# Mutations in a nanobody directed at the TIR domain of human Toll-like receptor 5

Target, the Toll-like receptor 5 TIR domain: YKYDAYLCFSSKDFTWVQNALLKHLDTQYSDQNRFNLCFEERDFVPGENRIANIQDAIWNSRKIVCLVSRHFLRDGWCLEAFSYAQGRCLSDLNSALIMVVVGSLSQYQLMKHQSIRGFVQKQQYLRWPEDLQDVGWFLHKLSQQI

Starting nanobody, numbered sequentially along its chain: EVQLLESGGGEVQPGGSLRLSCAASGFTFSEYLMSWYRQAPGKQREWVSTISIYDRAGYAESVKGRFTISRDNAKNTLYLQMSSLRAEDTAVYYCATTDKGDVYLTNESDYDYWGQGTLVTVKP

The predicted pose of the binder on its target:
Amino acid sequence: YKYDAYLCFSSKDFTWVQNALLKHLDTQYSDQNRFNLCFEERDFVPGENRIANIQDAIWNSRKIVCLVSRHFLRDGWCLEAFSYAQGRCLSDLNSALIMVVVGSLSQYQLMKHQSIRGFVQKQQYLRWPEDLQDVGWFLHKLSQQI
Amino acid sequence: EVQLLESGGGEVQPGGSLRLSCAASGFTFSEYLMSWYRQAPGKQREWVSTISIYDRAGYAESVKGRFTISRDNAKNTLYLQMSSLRAEDTAVYYCATTDKGDVYLTNESDYDYWGQGTLVTVKP
């Protein structure tokens, strides 16, 4: 695989993703970080077919991490990417798709969205911690799943 | 105040080369994606190329392999190296930017700031 993980998130969350995840995980942000990550704002080719960029990222990445926020759930491209990544991960032996819920979203609110309902119903997701003291432990846990 | 000033246009023979420059001021140049557009007489303005804040470049199919976009953040300058020029490349070339971060912005209405343009003429 070209990338350890493709981070799928809404462009409206980019500043949060940069500060919360990329600075701590991505080798291009620091050589002491563990992972070669892929994300749209850096790694996608401007002006190319958007579906082709998404498909290439999913197939060239060992893991797909979807950062499910309210913005993610309102973004048709993010939901399409989630559905496509599920198609790659149909094997019960391969958990390549990692769902991370970000922000104040209840299981009831998540269940309203057909694209993610299977993961939500099985409680197959991580929650970004509300307590800042838990962020270091969460990043360690996420890194183990990657 | 955001200002974009194109230069380097002129007349050239078919197969020739030109390098366009766009001097930028009034914003943090390194934090904005930059694009080139062109408008031939009687035609709509069309997207030519975009360079992201991470130096990833994309090109319209009509110029792919012949044009190279680049940026120098130390000089606040965007460049377009044009090679193997053809008559159909004759147009006024504009640089443009936006504070939107989406790399799929090829519609001219997505761009808030434009230069005045520089004319490129490829002689028959």
């Amino acid at each position: 695989y070209k990338y350890d993980a493709y981070l799928c998130f809404s462009s409206k969350d980019f500043t949060w993703v940069q500060n919360a995840l990329l600075k701590h995980l991505d080798t291009q942000y620091s050589d002491q970080n563990r992972f070669n990550l892929c994300f749209e704002e850096r790694d996608f080719v401007p002006g190319e077919n958007r579906i082709a960029n998404i498909q290439d990222a999913i197939w060239n990445s060992r893991k797909i991490v979807c950062l499910v926020s309210r913005h993610f759930l309102r973004d048709g491209w993010c939901l399409e990417a989630f559905s496509y990544a599920q198609g790659r991960c149909l094997s019960d032996l391969n958990s390549a798709l990692i769902m991370v819920v970000v922000g104040s979203l209840s299981q009831y609110q998540l269940m309203k969205h057909q694209s993610i309902r299977g993961f939500v119903q099985k409680q197959q997701y991580l929650r970004w911690p509300e307590d800042l003291q838990d962020v270091g432990w969460f990043l360690h846990k996420l890194s183990q799943q990657i | 105040e955001v200002q974009l000033l194109e230069s380097g246009g002129g007349e050239v023979q078919p197969g020739g080369s030109l390098r366009l420059s766009c001097a930028a001021s009034g914003f943090t140049f390194s934090e904005y994606l930059m694009s080139w557009y062109r408008q031939a007489p009687g035609k709509q303005r069309e997207w030519v190329s975009t360079i992201s804040i991470y130096d990833r470049a994309g090109y319209a199919e009509s110029v792919k392999g012949r044009f190279t976009i680049s940026r120098d953040n130390a000089k606040n300058t965007l460049y377009l190296q044009m090679s193997s020029l053809r008559a159909e490349d004759t147009a006024v070339y504009y640089c443009a930017t936006t504070d939107k971060g989406d790399v799929y912005l090829t519609n001219e209405s997505d761009y808030d700031y434009w230069g005045q343009g520089t004319l490129v003429t490829v002689k028959p």

All structures and binding changes described here are computed predictions, not measurements.

## 1. Val103 to Tyr

Binder Val103, in CDR3, rests on target Glu40 and Pro46 and shares a backbone hydrogen bond with Gly47. One would expect the Tyr variant to bind more weakly than its parent, the starting nanobody. No reliable binding mode emerges, possibly because the ring is too bulky for this spot.

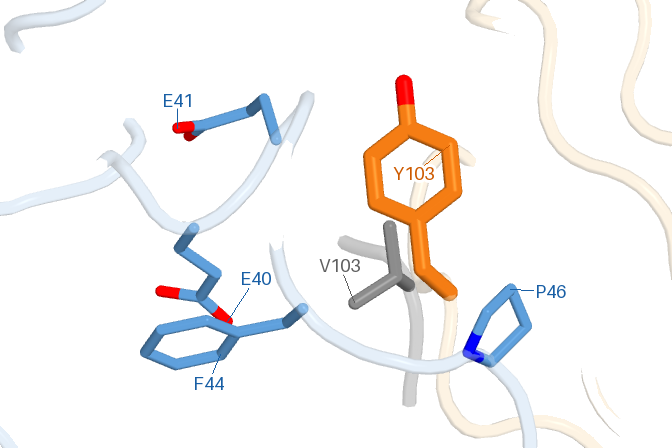
Val103 (gray) to Tyr (orange), with target Glu40, Glu41, Phe44 and Pro46 (blue). Dashes in these pictures mark polar contacts in a single prediction; only those that persist from model to model count as bonds in the text.

## 2. Thr106 to Leu

Thr106 in CDR3 only grazes target Gly47. Given Leu here, the model expects diminished binding. The new complex is uncertain, and so faint an original contact does not explain the loss.

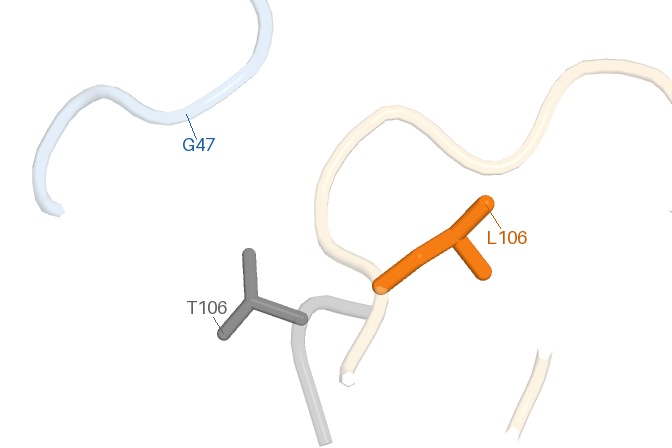
Thr106 to Leu, with target Gly47.

## 3. Tyr54 to Glu, Arg56 to Trp and Val103 to Ile

In CDR2, Tyr54 hydrogen-bonds to target Tyr29 and lies against Phe39, Glu41 and Arg42. Binder Arg56 runs along target Asp43, Val45 and Pro46, bonding to the Asp43 backbone, while binder Val103 meets target Glu40, Pro46 and Gly47. This design is predicted to underperform the parent by a wide margin. It cannot be placed confidently, and the loss cannot be assigned to one mutation.

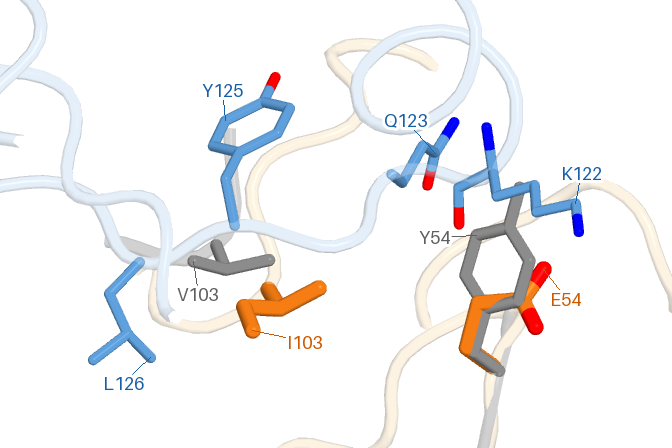
Val103 to Ile and Tyr54 to Glu, with the parent overlaid on the new pose beside target Lys122, Gln123, Tyr125 and Leu126.

## 4. Val103 to Gly

This mutation removes the side chain that touches target Glu40 and Pro46. Its predicted effect is a weaker interaction. The pose is unresolved, but lost nonpolar contact and a more flexible loop are plausible causes.

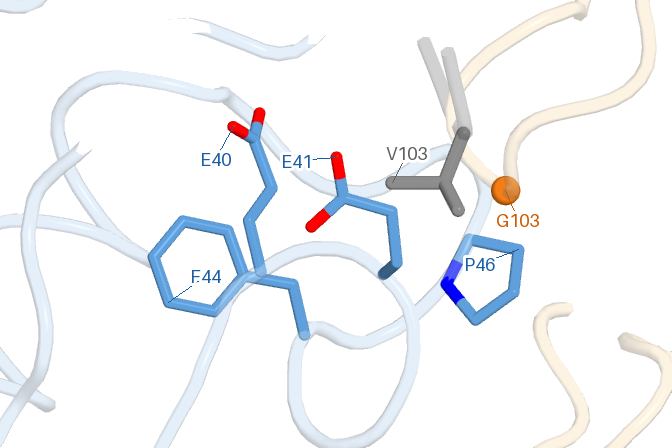
Val103 to Gly, with target Glu40, Glu41, Phe44 and Pro46.

## 5. Gly101 to Tyr

Gly101 in CDR3 scarcely reaches target Glu41. One would expect the Tyr variant to bind far more tightly, and it becomes the parent. The ring settles against target Phe14, and covering this hydrophobic surface probably supplies the gain. Nearby, binder Val103 picks up target Glu41, and binder Tyr104 trades packing against target Asn53 for Gly47.

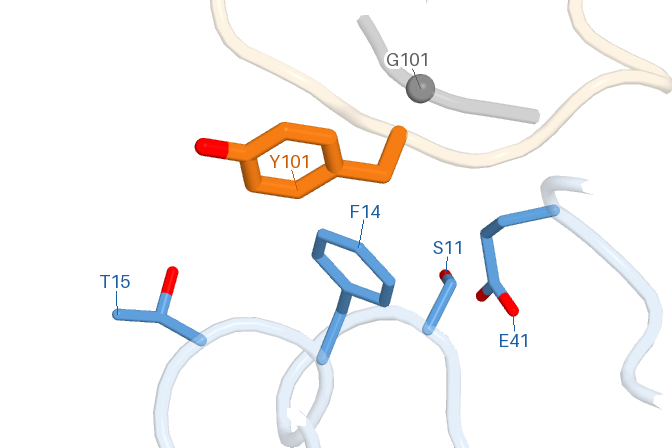
Gly101 to Tyr, with target Ser11, Phe14, Thr15 and Glu41.

## 6. Tyr101 to Val

Binder Tyr101 leans on target Phe14. With Val in its place, the model expects essentially unaltered binding, and Tyr is kept. Val reaches both Phe14 and Glu41 of the target, suggesting that nonpolar contact matters more here than an aromatic ring.

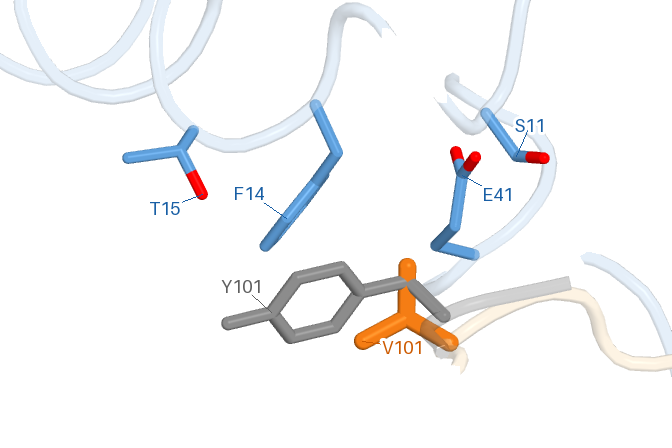
Tyr101 to Val, with target Ser11, Phe14, Thr15 and Glu41.

## 7. Tyr54 to Gln, Tyr101 to Arg and Tyr104 to Asp

Binder Tyr54 and Tyr101 both touch target Phe14. Tyr104, in CDR3, contacts target Glu40, Phe44, Gly47 and Arg50 and hydrogen-bonds to Asn53. The binder bearing these mutations is predicted to fall far short of the parent. No dependable pose is found. Exchanging three rings for polar side chains likely removes much of the packing, though their separate effects are unknown.

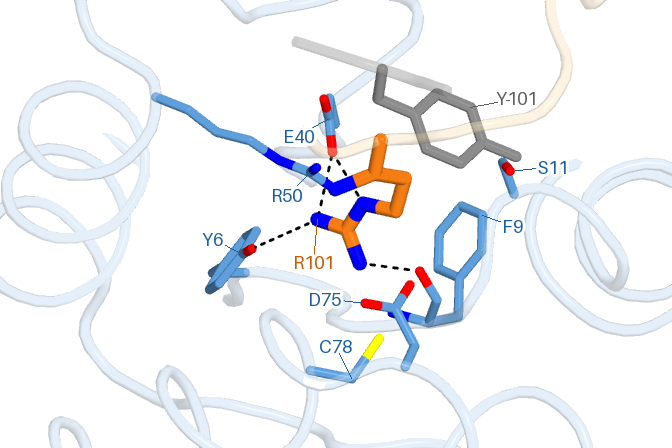
Tyr101 to Arg, with the parent overlaid on the new pose near target Phe9, Ser11, Glu40 and Arg50.

## 8. Ser52 to Thr

Ser52 in CDR2 lightly brushes target Glu41 and Pro46. In the model, Thr weakens the interaction. It sits against target Pro46, and binder Arg56 gains a salt bridge to target Asp43. However, binder Ile53 and Tyr54 lose target Phe14, and the hydrogen bond to target Tyr29 disappears. In this parent, the added methyl may shift CDR2 at a cost that outweighs the new contacts.

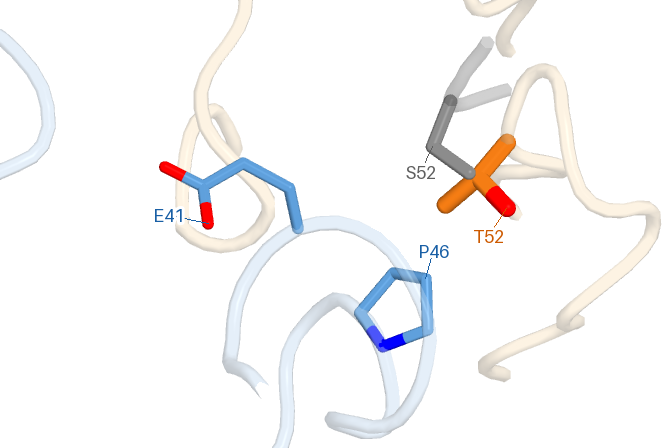
Ser52 to Thr, with target Glu41 and Pro46.

## 9. Ser52 to Asn, Arg56 to Lys and Tyr101 to Ala

These binder residues respectively skim target Glu41 and Pro46, bond to the Asp43 backbone and cover Phe14. One would expect the variant to bind slightly more weakly. Asn52 hydrogen-bonds to the target backbone at Glu41 and Arg42. Lys56 lies along target Asp43 to Pro46 but nears the like-charged Lys2, and Ala101 makes no lasting contact. CDR2 also loses target Phe14 and Tyr29, which the new bonds may partly offset.

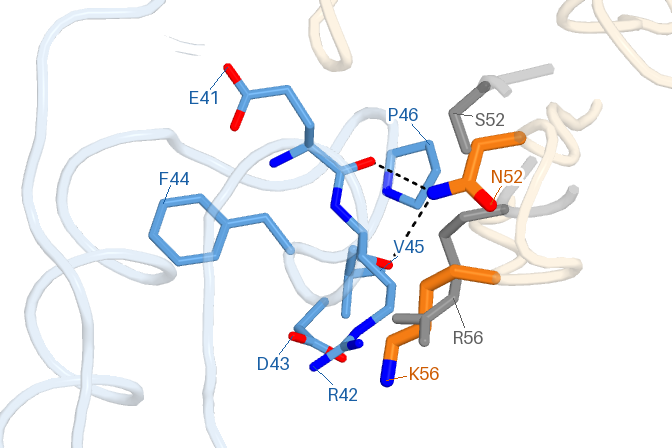
Arg56 to Lys and Ser52 to Asn, with target Glu41 through Pro46.

## 10. Tyr104 to His

Binder Tyr104 sits among target Glu40, Phe44, Gly47, Arg50 and Asn53. Given His, the model expects much the same binding, and Tyr stays. His keeps these contacts except Gly47 and adds a hydrogen bond to Arg50, so either polar ring appears to serve.

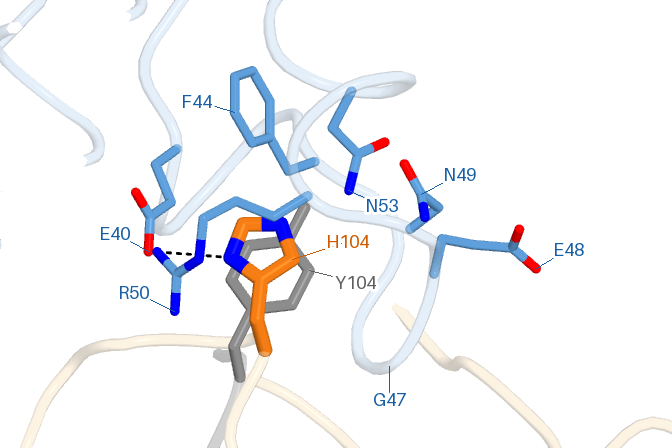
Tyr104 to His, with target Glu40, Phe44, Arg50 and Asn53.

## 11. Asp102 to Ser

Asp102 in CDR3 lies near the like-charged target Glu40, and its initial salt bridge to target Arg50 is absent in this parent. The binder bearing Ser is predicted to outperform the parent slightly and replaces it. Ser makes only glancing contact with target Ser11, Glu40 and Arg50, so relief of charge repulsion is the likely benefit.

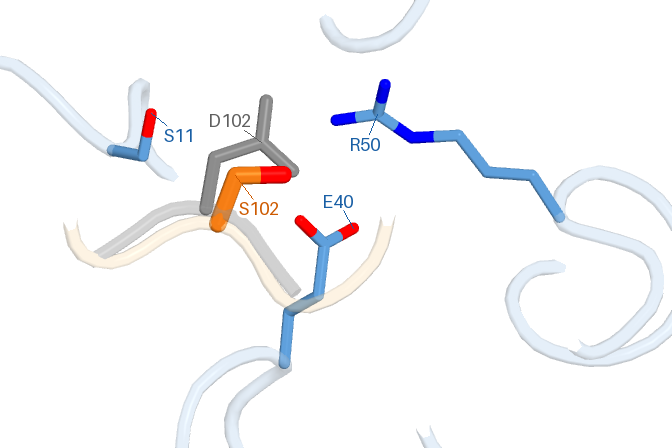
Asp102 to Ser, with target Ser11, Glu40 and Arg50.

## 12. Lys100 to Gly

Lys100 in CDR3 has no persistent contact with the target. The mutation leaves the modelled interaction about as it is and is not retained. Gly makes no steady contact either, and new hydrogen bonds from binder Arg56 and Ser102 to target Arg42 and Glu40 bring no evident benefit.

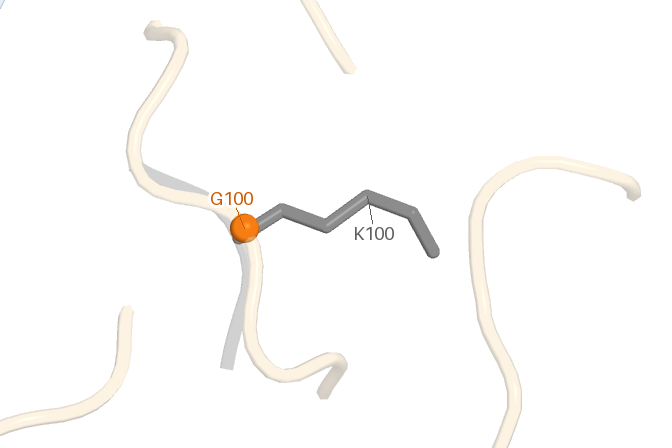
Lys100 to Gly, with no target residue near enough to draw.

## 13. Thr28 to Asp, Arg56 to Lys and Asn107 to Asp

Thr28 in CDR1 and Asn107 in CDR3 lack stable target contacts, whereas binder Arg56 lines target Asp43, Val45 and Pro46. One would expect this variant to bind about as tightly as the parent, which is kept. Neither Asp engages the target. Lys preserves the packing without the hydrogen bond to the Asp43 backbone, suggesting that this bond is dispensable.

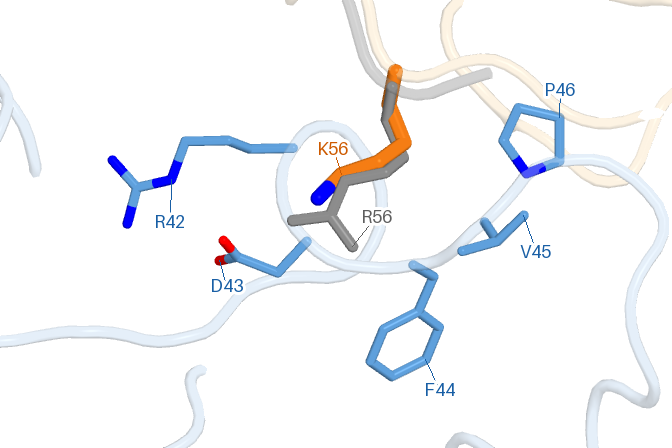
Arg56 to Lys, with target Arg42 through Pro46.

## 14. Thr28 to Asp, Ser52 to Thr and Arg56 to Lys

In the parent, Thr28 has no steady partner, Ser52 just reaches target Glu41, and binder Arg56 bonds to target Asp43. Given these mutations, the model expects slightly improved binding, and the design becomes the parent. Thr52 meets target Pro46, Lys56 keeps the packing of Arg, and Asp28 remains unengaged. Binder Ser102 and the Val103 backbone gain hydrogen bonds to target Glu40. No single mutation can be credited, but the contrast with design 8 suggests that the effect of Thr52 depends on its surroundings, since the target Phe14 and Tyr29 contacts now survive.

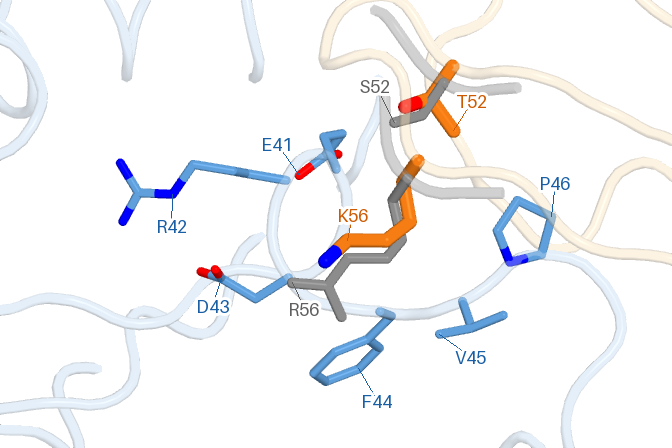
Arg56 to Lys and Ser52 to Thr, with target Glu41 through Pro46.

## 15. Val103 to Phe

Binder Val103 fits against target Glu40 and Pro46, its backbone bonding to Glu40. The binder bearing Phe is predicted to underperform the parent severely. Phe contacts target Glu41 instead, and binder Tyr54 loses target Phe14, Gln18 and Tyr29. Together with the Tyr and Gly variants, this suggests a snug site that needs filling but has no room for a ring.

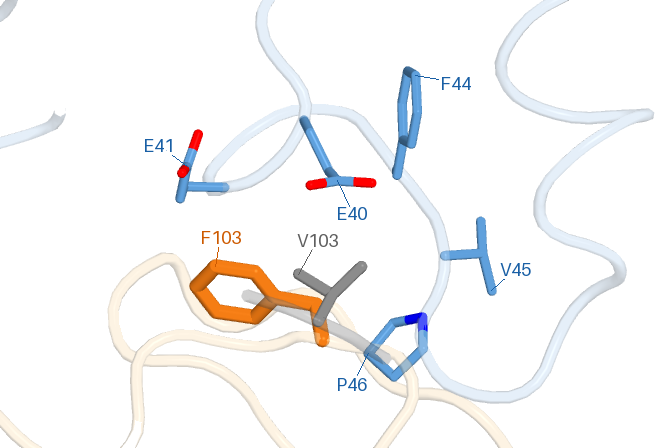
Val103 to Phe, with target Glu40, Glu41, Phe44 and Pro46.

## 16. Ser102 to Gln

Binder Ser102 hydrogen-bonds to target Glu40. The computed effect of Gln is to weaken the interaction. The longer side chain bonds to target Ser11 instead, and the binder's Val103 backbone also loses its bond to Glu40. A short, neutral residue seems better suited beside this carboxylate.

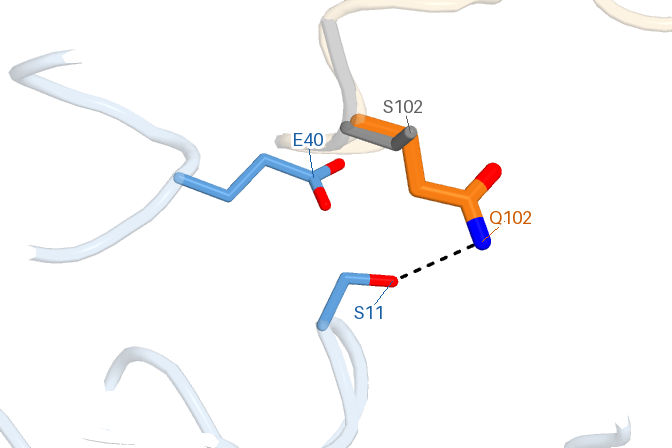
Ser102 to Gln, with target Ser11 and Glu40.

## 17. Tyr54 to Ser, Ala57 to Met and Ser102 to Arg

Binder Tyr54 nestles among target Phe14, Phe39, Glu41 and Arg42 and hydrogen-bonds to Gln18 and Tyr29. Ala57 in CDR2 grazes target Val45 and Pro46, and binder Ser102 bonds to target Glu40. One would expect this variant to bind far more weakly. Its pose is uncertain. Loss of the Tyr54 ring is a plausible contributor, although that residue is never mutated alone.

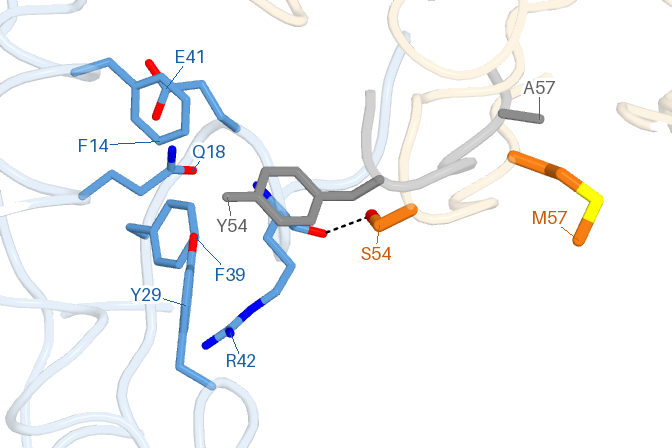
Tyr54 to Ser and Ala57 to Met, with target Phe14, Gln18, Tyr29 and Phe39.

## What the target favors

Design 14 is the best overall and is predicted to bind far more tightly than the starting nanobody. It carries Thr28 to Asp, Ser52 to Thr, Arg56 to Lys, Gly101 to Tyr and Asp102 to Ser.

Final sequence: EVQLLESGGGEVQPGGSLRLSCAASGFDFSEYLMSWYRQAPGKQREWVSTITIYDKAGYAESVKGRFTISRDNAKNTLYLQMSSLRAEDTAVYYCATTDKYSVYLTNESDYDYWGQGTLVTVKP

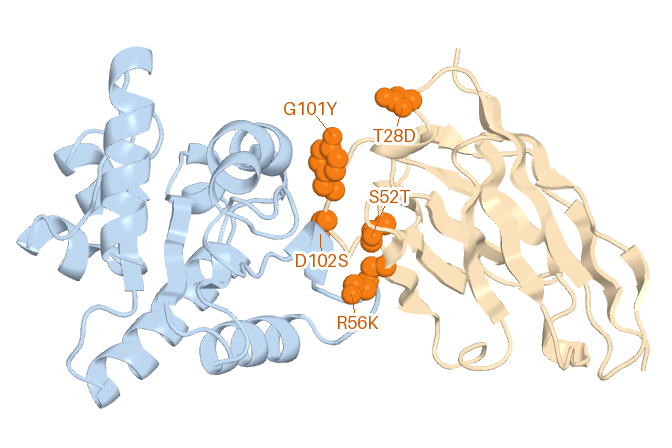
The final complex, with the target pale blue, the binder pale orange and the mutated side chains as orange spheres.

The predictions favor a binder that covers target Phe14 and grips the stretch from Glu40 to Gly47. In CDR3, they prefer a side chain with nonpolar surface at 101 (Tyr or Val), a small neutral Ser at 102, a compact Val at 103 and a polar ring at 104 (Tyr or His). In CDR2, Tyr54 combines broad packing with hydrogen bonds, and either Arg or Lys serves at 56. Binder Trp47, Thr50 and Thr52 gather around target Pro46, though Thr52 is favored only in combination with other changes.

The predictions disfavor Gly at 101, Asp or Gln at 102, Gly or an aromatic ring at 103, and Leu at 106. They also argue for leaving Tyr54 undisturbed, since every design that replaces it or breaks its contacts with target Phe14 and Tyr29 is expected to bind more weakly.